Mutational analysis of a nanobody designed against TrbI

The starting design was a 116-residue nanobody (VHH) that had no reliably defined position on its target, the type-F conjugative transfer system protein TrbI from Woeseiaceae. All structures and binding effects described here were predicted by computation, and none was measured experimentally.

Target sequence: MSGAVAALAVLAGQSLLAPPPLRVATVDINSLVLGEIERLQQRGMDPARAEAYAQLWGPLLDKSVRGIADDYGVVLLASPAVAAGAPDLTNVLKERLDRDLDAFP

Starting nanobody: EVQLVESGGGLVQAGGSLRLSCAASGSTSRVLFMGWYRQAPGKQRVVVASINVLGSTNYSNSVKGRFTISRDNAKNTVYLQMNSLKPEDTAVYYCWLDKRDGDYYWGQGTQVTVSS

This is the structural model for those sequences.
Amino acid sequence: MSGAVAALAVLAGQSLLAPPPLRVATVDINSLVLGEIERLQQRGMDPARAEAYAQLWGPLLDKSVRGIADDYGVVLLASPAVAAGAPDLTNVLKERLDRDLDAFP
Amino acid sequence: EVQLVESGGGLVQAGGSLRLSCAASGSTSRVLFMGWYRQAPGKQRVVVASINVLGSTNYSNSVKGRFTISRDNAKNTVYLQMNSLKPEDTAVYYCWLDKRDGDYYWGQGTQVTVSS
């Protein structure tokens, strides 16, 4: 292998080892939590039902946040942590949560 | 809109077993939870067990290890297998169903009586 070919292979390998640029997006977790609290209030609040909903909703939220971060190649930040310049994926998160909750008719 | 029909209640000696069934009919789309509550004489209706749309189950501490909730493939029927029954389990057992859009429903109840 000539020195030029070996040098190109090394440079390509070094580029593959470099971390990708950090991509950031925001979600407004507070608005989603407040919306879910409002839904529970409209349905009446029995402590056992509220606990059952938290046991369902919490894991789905975590799954959806991780799925969005993976699918979009981003780090998700809560909205108060970002002053400007990052895309807002709150509606994407809400749609994913709603879809997961509706997946079992 | 949704009708819940419980069955399987009755009189049983302590240590015995019963299997409750609850069939849901009507507008049964978007069900998030099904489960069982019970109400002993003079007491408030309290949770016994539930199963959510993801298949996860929840039990009150008083029934863990003795009761098992399950759901059939059609997702319109839930069962409560009650083993090692105690006199304290005597109550009217109500089937319960929660839907995504805010509605929830109760059955008419089935009596379970556990004699010593």

Residues are numbered sequentially along each chain, not by an antibody scheme. Mutations always refer to the nanobody. Each variant was made from, and compared with, the best design so far, called the reference.

W96Y exchanged a CDR3 tryptophan, whose contacts were undefined in the starting design, for a smaller aromatic residue. Predicted binding was essentially unchanged, and the mutation was not kept. The tyrosine only grazed target R49, apparently too little to anchor the nanobody.

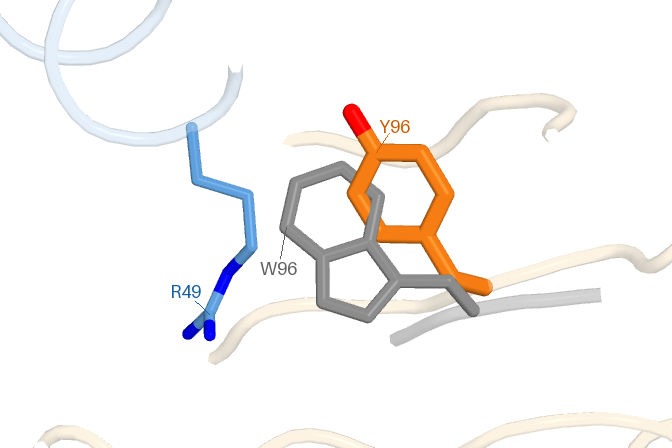
W96Y is shown beside target R49, with the old side chain in gray, the new one in orange and the target in blue. In every panel, a dashed line is a polar contact in that particular model; the description keeps to bonds found in a majority of the models.

V31I+L54F enlarged two hydrophobic residues, in CDR1 and CDR2 respectively, neither with an assignable partner. The calculation showed no preference between this variant and the reference, which was retained. The nanobody's placement remained uncertain despite the added nonpolar surface.

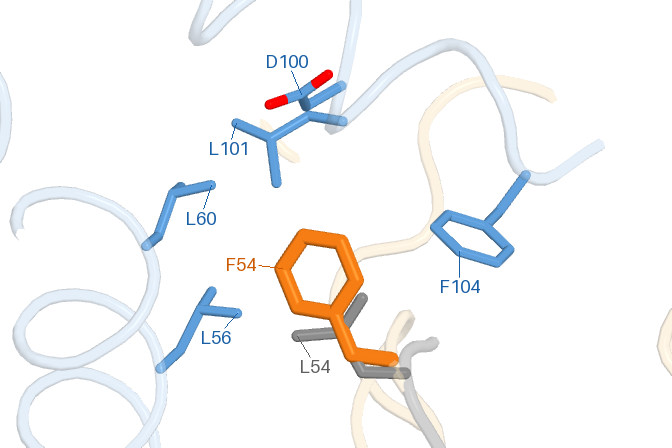
L54F is shown with target L56, L60, D100, L101 and F104.

N58D+K99A added a negative charge in CDR2 and removed a positive one in CDR3, at positions whose contacts were unresolved. The pair was predicted to impair binding. No reliable complex emerged to explain the loss, and the effects of the two mutations could not be separated.

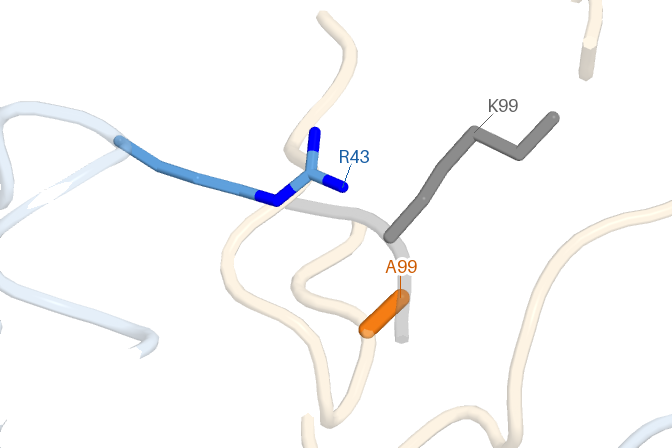
K99A is shown with target R43.

F33G removed an aromatic side chain from CDR1, again with no established partner. The modelled interaction became weaker. Glycine offers little packing surface and makes a loop more flexible, but with the placement still uncertain, either explanation was conjecture.

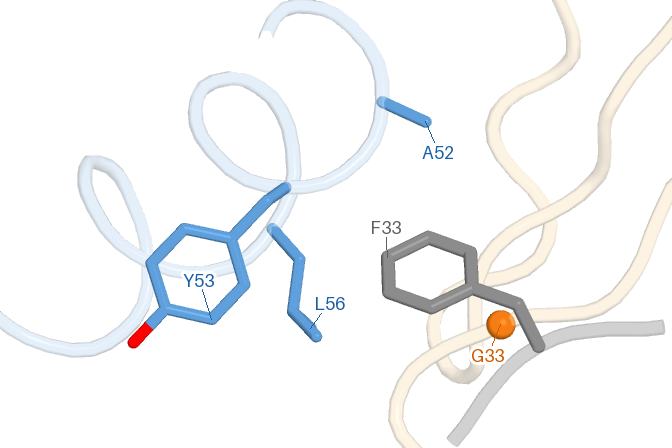
F33G is shown with target A52, Y53 and L56.

D103I replaced a CDR3 aspartate of undetermined role with a branched hydrophobic residue. It was disfavored by the calculation. The variant also lacked a dependable binding geometry, so no contact accounted for the result.

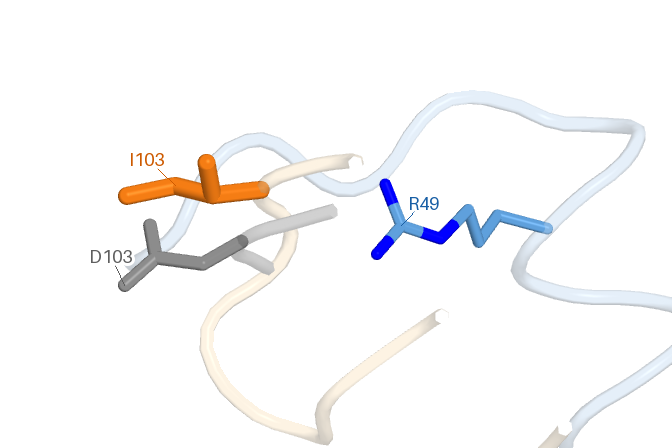
D103I is shown near target R49, with the previous nanobody superimposed on the new pose.

N58L made a polar CDR2 position nonpolar; the asparagine had no contacts that could be assigned. The mutation was predicted to improve binding, and this variant became the reference. The nanobody now adopted a defined position, with the leucine resting against E51, A52 and Q55 on a target helix. The alanine and the methylene groups of its two polar neighbors probably formed a small nonpolar patch suited to leucine.

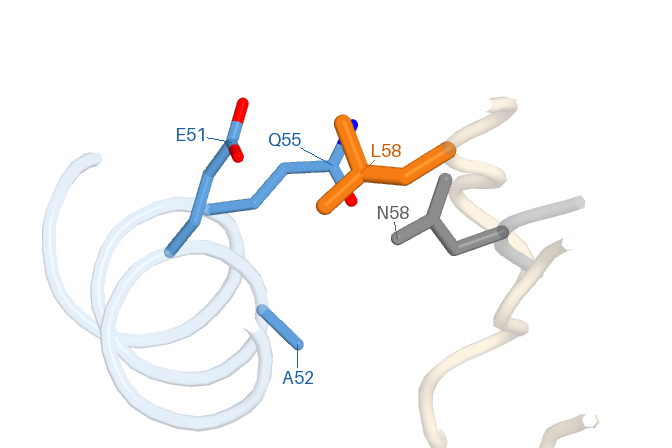
N58L is shown with target E51, A52 and Q55.

D98L replaced the nanobody's CDR3 aspartate that formed a salt bridge with target R49. The modelled interaction became much weaker, and the complex was no longer reliably defined. This suggested that the charge pair helped to hold this reference in place and that leucine alone could not compensate for it.

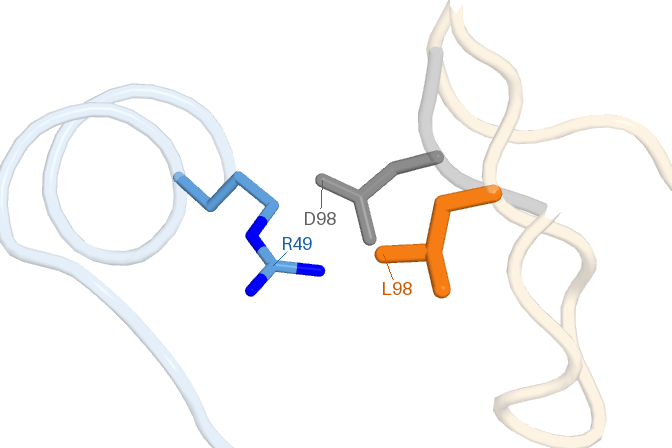
Nanobody mutation D98L is shown with target R49.

R30H+R100Y replaced two arginines. Nanobody R30, in CDR1, had formed a salt bridge with target D102 and a backbone hydrogen bond with target P105. Nanobody R100, in CDR3, had paired with target D98 and D102 and touched target L101, although it lay near the like charge of target R39. The variant was strongly disfavored by the calculation and lost its defined placement. Removing positive charge opposite the two aspartates was the likely cause, but neither mutation was examined alone.

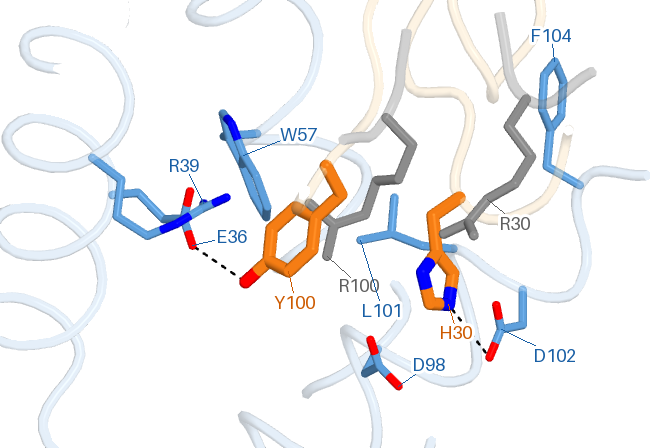
R30H+R100Y is shown with target residues including R39, D98, L101 and D102.

Y104E put an acidic residue in place of a CDR3 tyrosine that lay against target R49. Predicted binding stayed about the same, and the reference was kept. The glutamate formed a salt bridge with that arginine, while nanobody L32 gained contact with target F104. Ring packing and charge pairing seemed to be of similar value here.

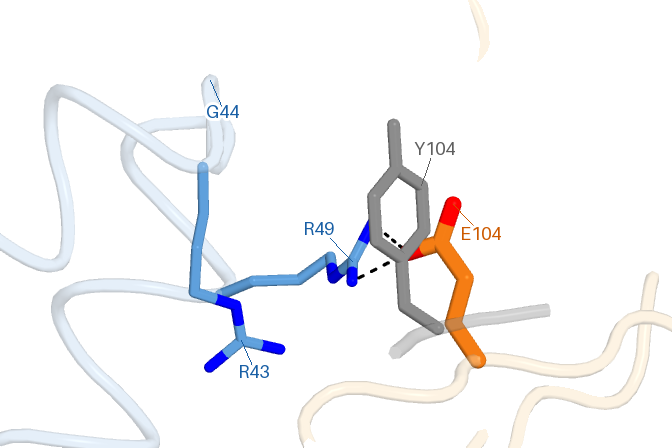
Y104E is shown with target R43, G44 and R49.

L58I shifted the branch point of the side chain that touched target E51, A52 and Q55. The calculation was indifferent to the change, so leucine stayed. Isoleucine reached the same three residues, suggesting that the patch accepted either aliphatic shape at this size.

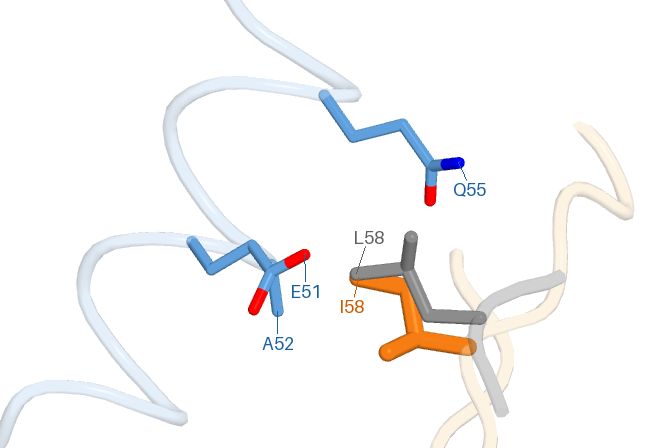
L58I is shown with target E51, A52 and Q55.

L32F introduced a ring at a CDR1 position that contacted target Y53 and L56. The modelled interaction was about as strong as before, and the mutation was not carried forward. Phenylalanine kept both contacts and reached target L101, but the backbone hydrogen bond from nanobody T57 to target Q55 disappeared. The gain and the loss may have cancelled.

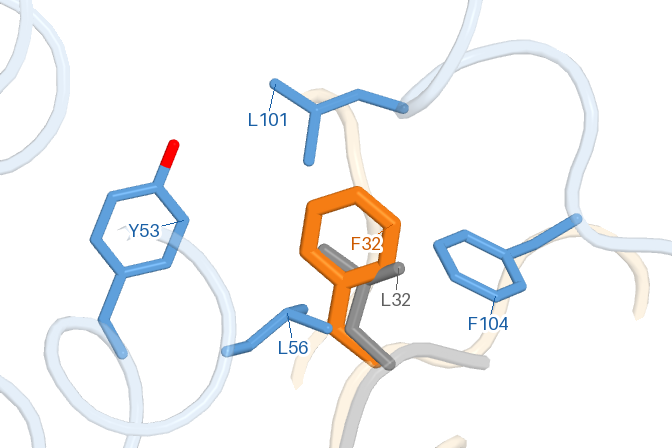
L32F is shown with target Y53, L56, L101 and F104.

L58D placed a carboxylate where leucine met target E51, A52 and Q55. It was predicted to impair binding severely, and the nanobody could no longer be positioned with confidence. Aspartate probably both gave up the nonpolar packing and was repelled by target E51. This agreed with the earlier result for N58D+K99A.

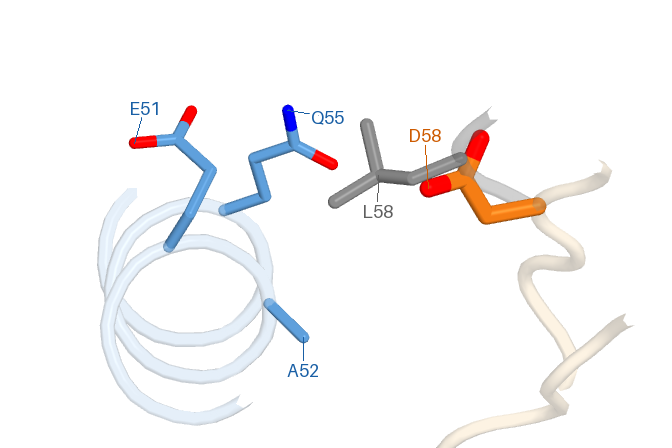
L58D is shown with target E51, A52 and Q55.

F33I substituted a smaller, branched side chain for the CDR1 ring that lay on target A52 and Y53. The modelled interaction became much stronger, and the reference now carried F33I+N58L. Isoleucine kept both partners; elsewhere, nanobody L32 gained contact with target F104 and nanobody R30 lost its salt bridge with target D102. These changes did not readily explain so large an effect. Taken with F33G, the result suggested that the position needed a hydrophobic side chain and that a compact one fitted better.

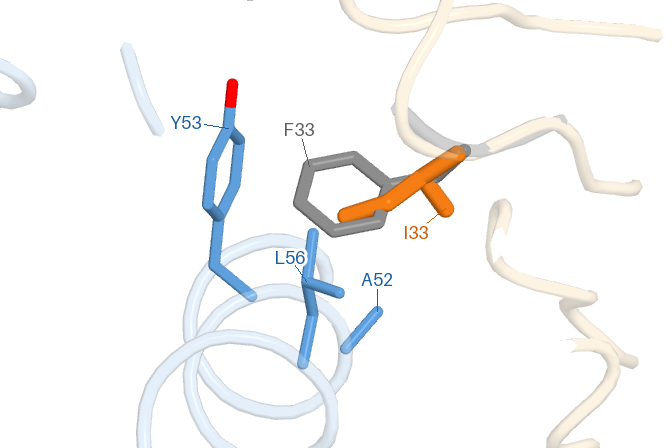
F33I is shown with target A52, Y53 and L56.

L32W greatly enlarged the leucine that now touched target L56 and F104. The calculation strongly disfavored it. Tryptophan contacted target Y53, L56 and L101 and hydrogen-bonded to the L101 backbone, but no longer touched target F104. Nanobody R30 recovered its salt bridge, whereas nanobody D103 lost one with target R43. The bulky indole may have shifted the loops at a cost that exceeded its local gains.

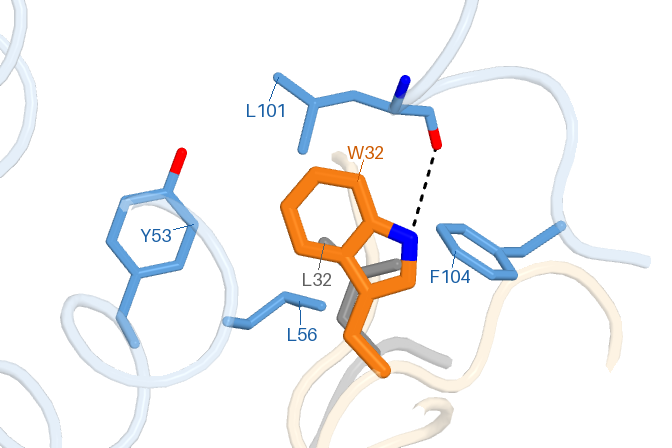
L32W is shown with target Y53, L56, L101 and F104.

L58Y set an aromatic residue on the patch formed by target E51, A52 and Q55, all of which leucine had touched. It was predicted to impair binding. Tyrosine retained only the E51 contact. Nanobody V53 parted from target L56, and nanobody S56 and T57 lost their interactions with target Q55, although the salt bridge of nanobody R30 returned. The ring was probably too large to let CDR2 lie close to the helix.

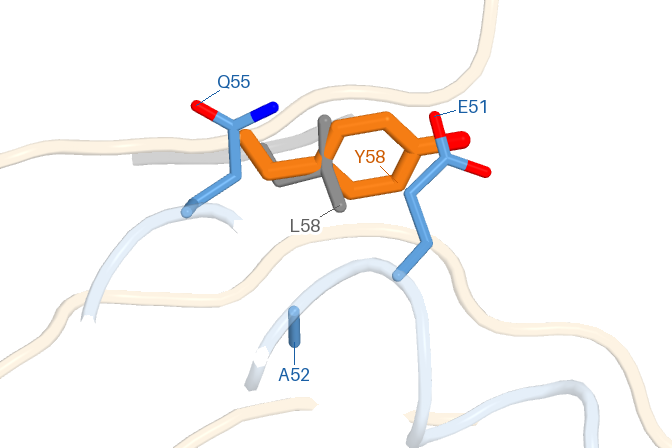
L58Y is shown with target E51, A52 and Q55.

L32Y introduced a phenol ring where leucine contacted target L56 and F104. The modelled interaction weakened. Tyrosine kept both partners and added packing and a backbone hydrogen bond with target L101, but nanobody Y37 and T57 lost their contacts with target R49 and Q55, respectively. All three aromatic residues at position 32 had thus reached target L101 while disturbing interactions elsewhere, which suggested limited room. Phenylalanine, the smallest, had been tolerated, though in an earlier reference.

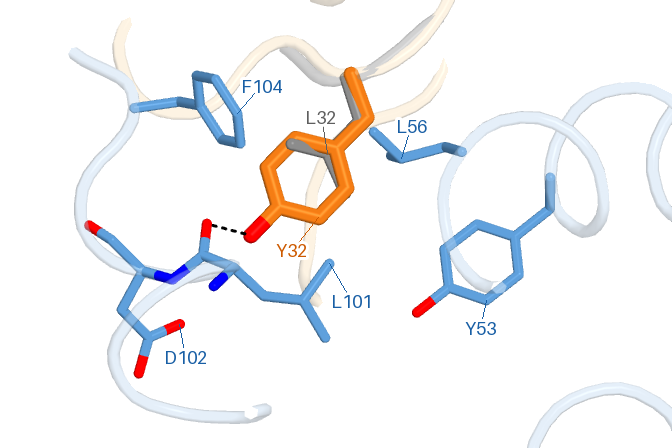
L32Y is shown with target Y53, L56, L101, D102 and F104.

D98W exchanged the nanobody aspartate paired with target R49 for a large aromatic residue. The variant was disfavored by the calculation. Tryptophan spread across target L40, M45, R49 and Y53, but the salt bridge was gone and nanobody V53 no longer touched target L56. Nonpolar surface was evidently within reach of CDR3, yet covering it this way did not appear to repay those losses.

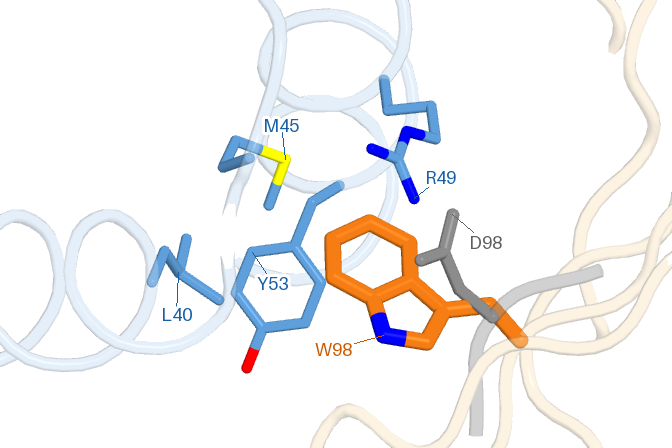
Nanobody mutation D98W is shown with target L40, M45, R49 and Y53.

D103Y+Y104R altered adjacent CDR3 residues: the aspartate had formed a salt bridge with target R43, and the tyrosine had rested on target G44 and R49. Predicted binding was little changed, and the reference stood. The new tyrosine lay against target R43, while the arginine paired with target D46 but also met the like charge of target R49. Other contacts were traded, including a hydrogen bond gained between nanobody D98 and target Y53 and packing lost between nanobody Y37 and target R49. The favorable and unfavorable changes seemed to balance.

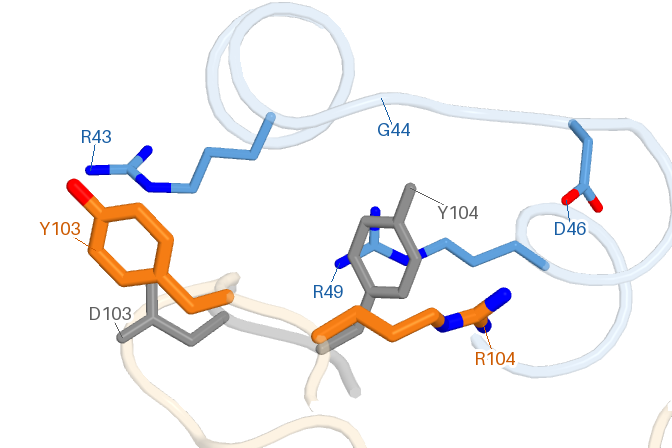
D103Y+Y104R is shown with target R43, G44, D46 and R49.

D98L+G102L placed two leucines in CDR3, replacing the aspartate paired with target R49 and a glycine that only brushed target R39, L40 and R43. The pair was predicted to improve binding and was adopted into the reference. Nanobody L98 lay against target M45 and Y53. Nanobody L102 shared those partners, also contacted target R39, L40 and R43, and made a backbone hydrogen bond with R43. Together the leucines probably covered enough nonpolar surface to outweigh the lost salt bridge. D98L alone had been strongly disfavored, but that was before F33I, and G102L was never examined alone, so the gain could not be assigned to either mutation.

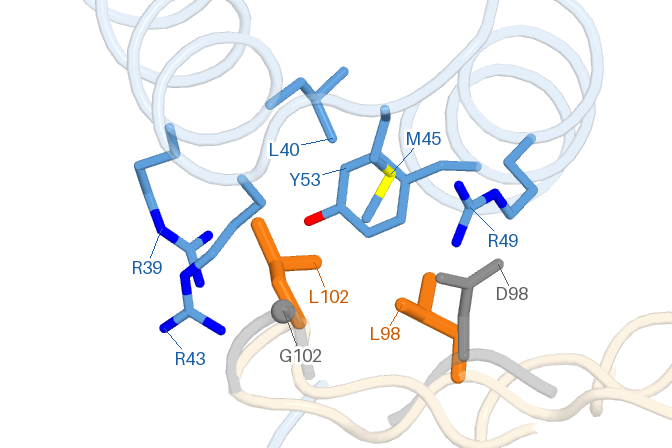
D98L+G102L is shown with target R39, L40, R43, M45, R49 and Y53.

The best design overall was F33I+N58L+D98L+G102L. The calculation strongly favored it over the starting nanobody, and its interface was predicted with moderate confidence.

Final nanobody: EVQLVESGGGLVQAGGSLRLSCAASGSTSRVLIMGWYRQAPGKQRVVVASINVLGSTLYSNSVKGRFTISRDNAKNTVYLQMNSLKPEDTAVYYCWLLKRDLDYYWGQGTQVTVSS

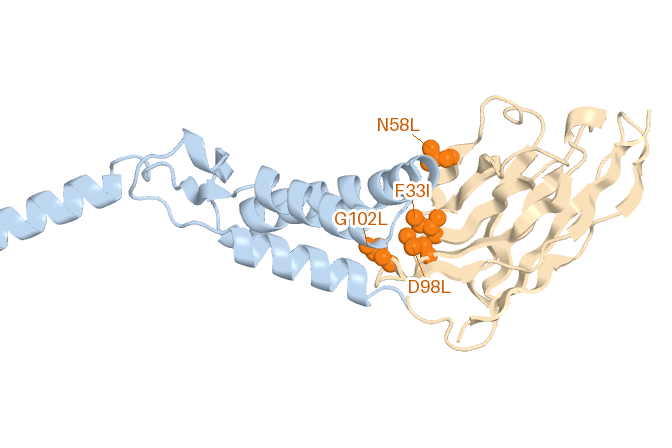
The whole final complex is shown with the target in pale blue, the nanobody in pale orange and the side chains that differ from the start as orange spheres.

On this target, the predictions favored medium-sized aliphatic side chains in all three CDRs. In CDR1, isoleucine suited position 33, on target A52 and Y53, and leucine suited position 32, on target L56 and F104. In CDR2, position 58 took leucine or isoleucine against target E51, A52 and Q55, while nanobody V53 and L54 added packing on target L56 and F104. In CDR3, leucines at 98 and 102 were favored as a pair over the surface around target L40, M45 and Y53.

Polar interactions complemented this packing in the final model. Nanobody R100 paired with target D98 and D102, nanobody R30 hydrogen-bonded to the backbone near the target's C terminus, and nanobody D103 paired with target R43. Nanobody Y37, W96 and Y104 lay against target R49, with some tolerance for substitution at position 104. The predictions disfavored aspartate or tyrosine at nanobody position 58, glycine at 33, tryptophan or tyrosine at 32, replacing the arginines at 30 and 100 together, and a hydrophobic substitution at 98 on its own. Larger side chains often gained local contacts without improving predicted binding, so a close fit that preserved the rest of the interface appeared to matter more than added bulk.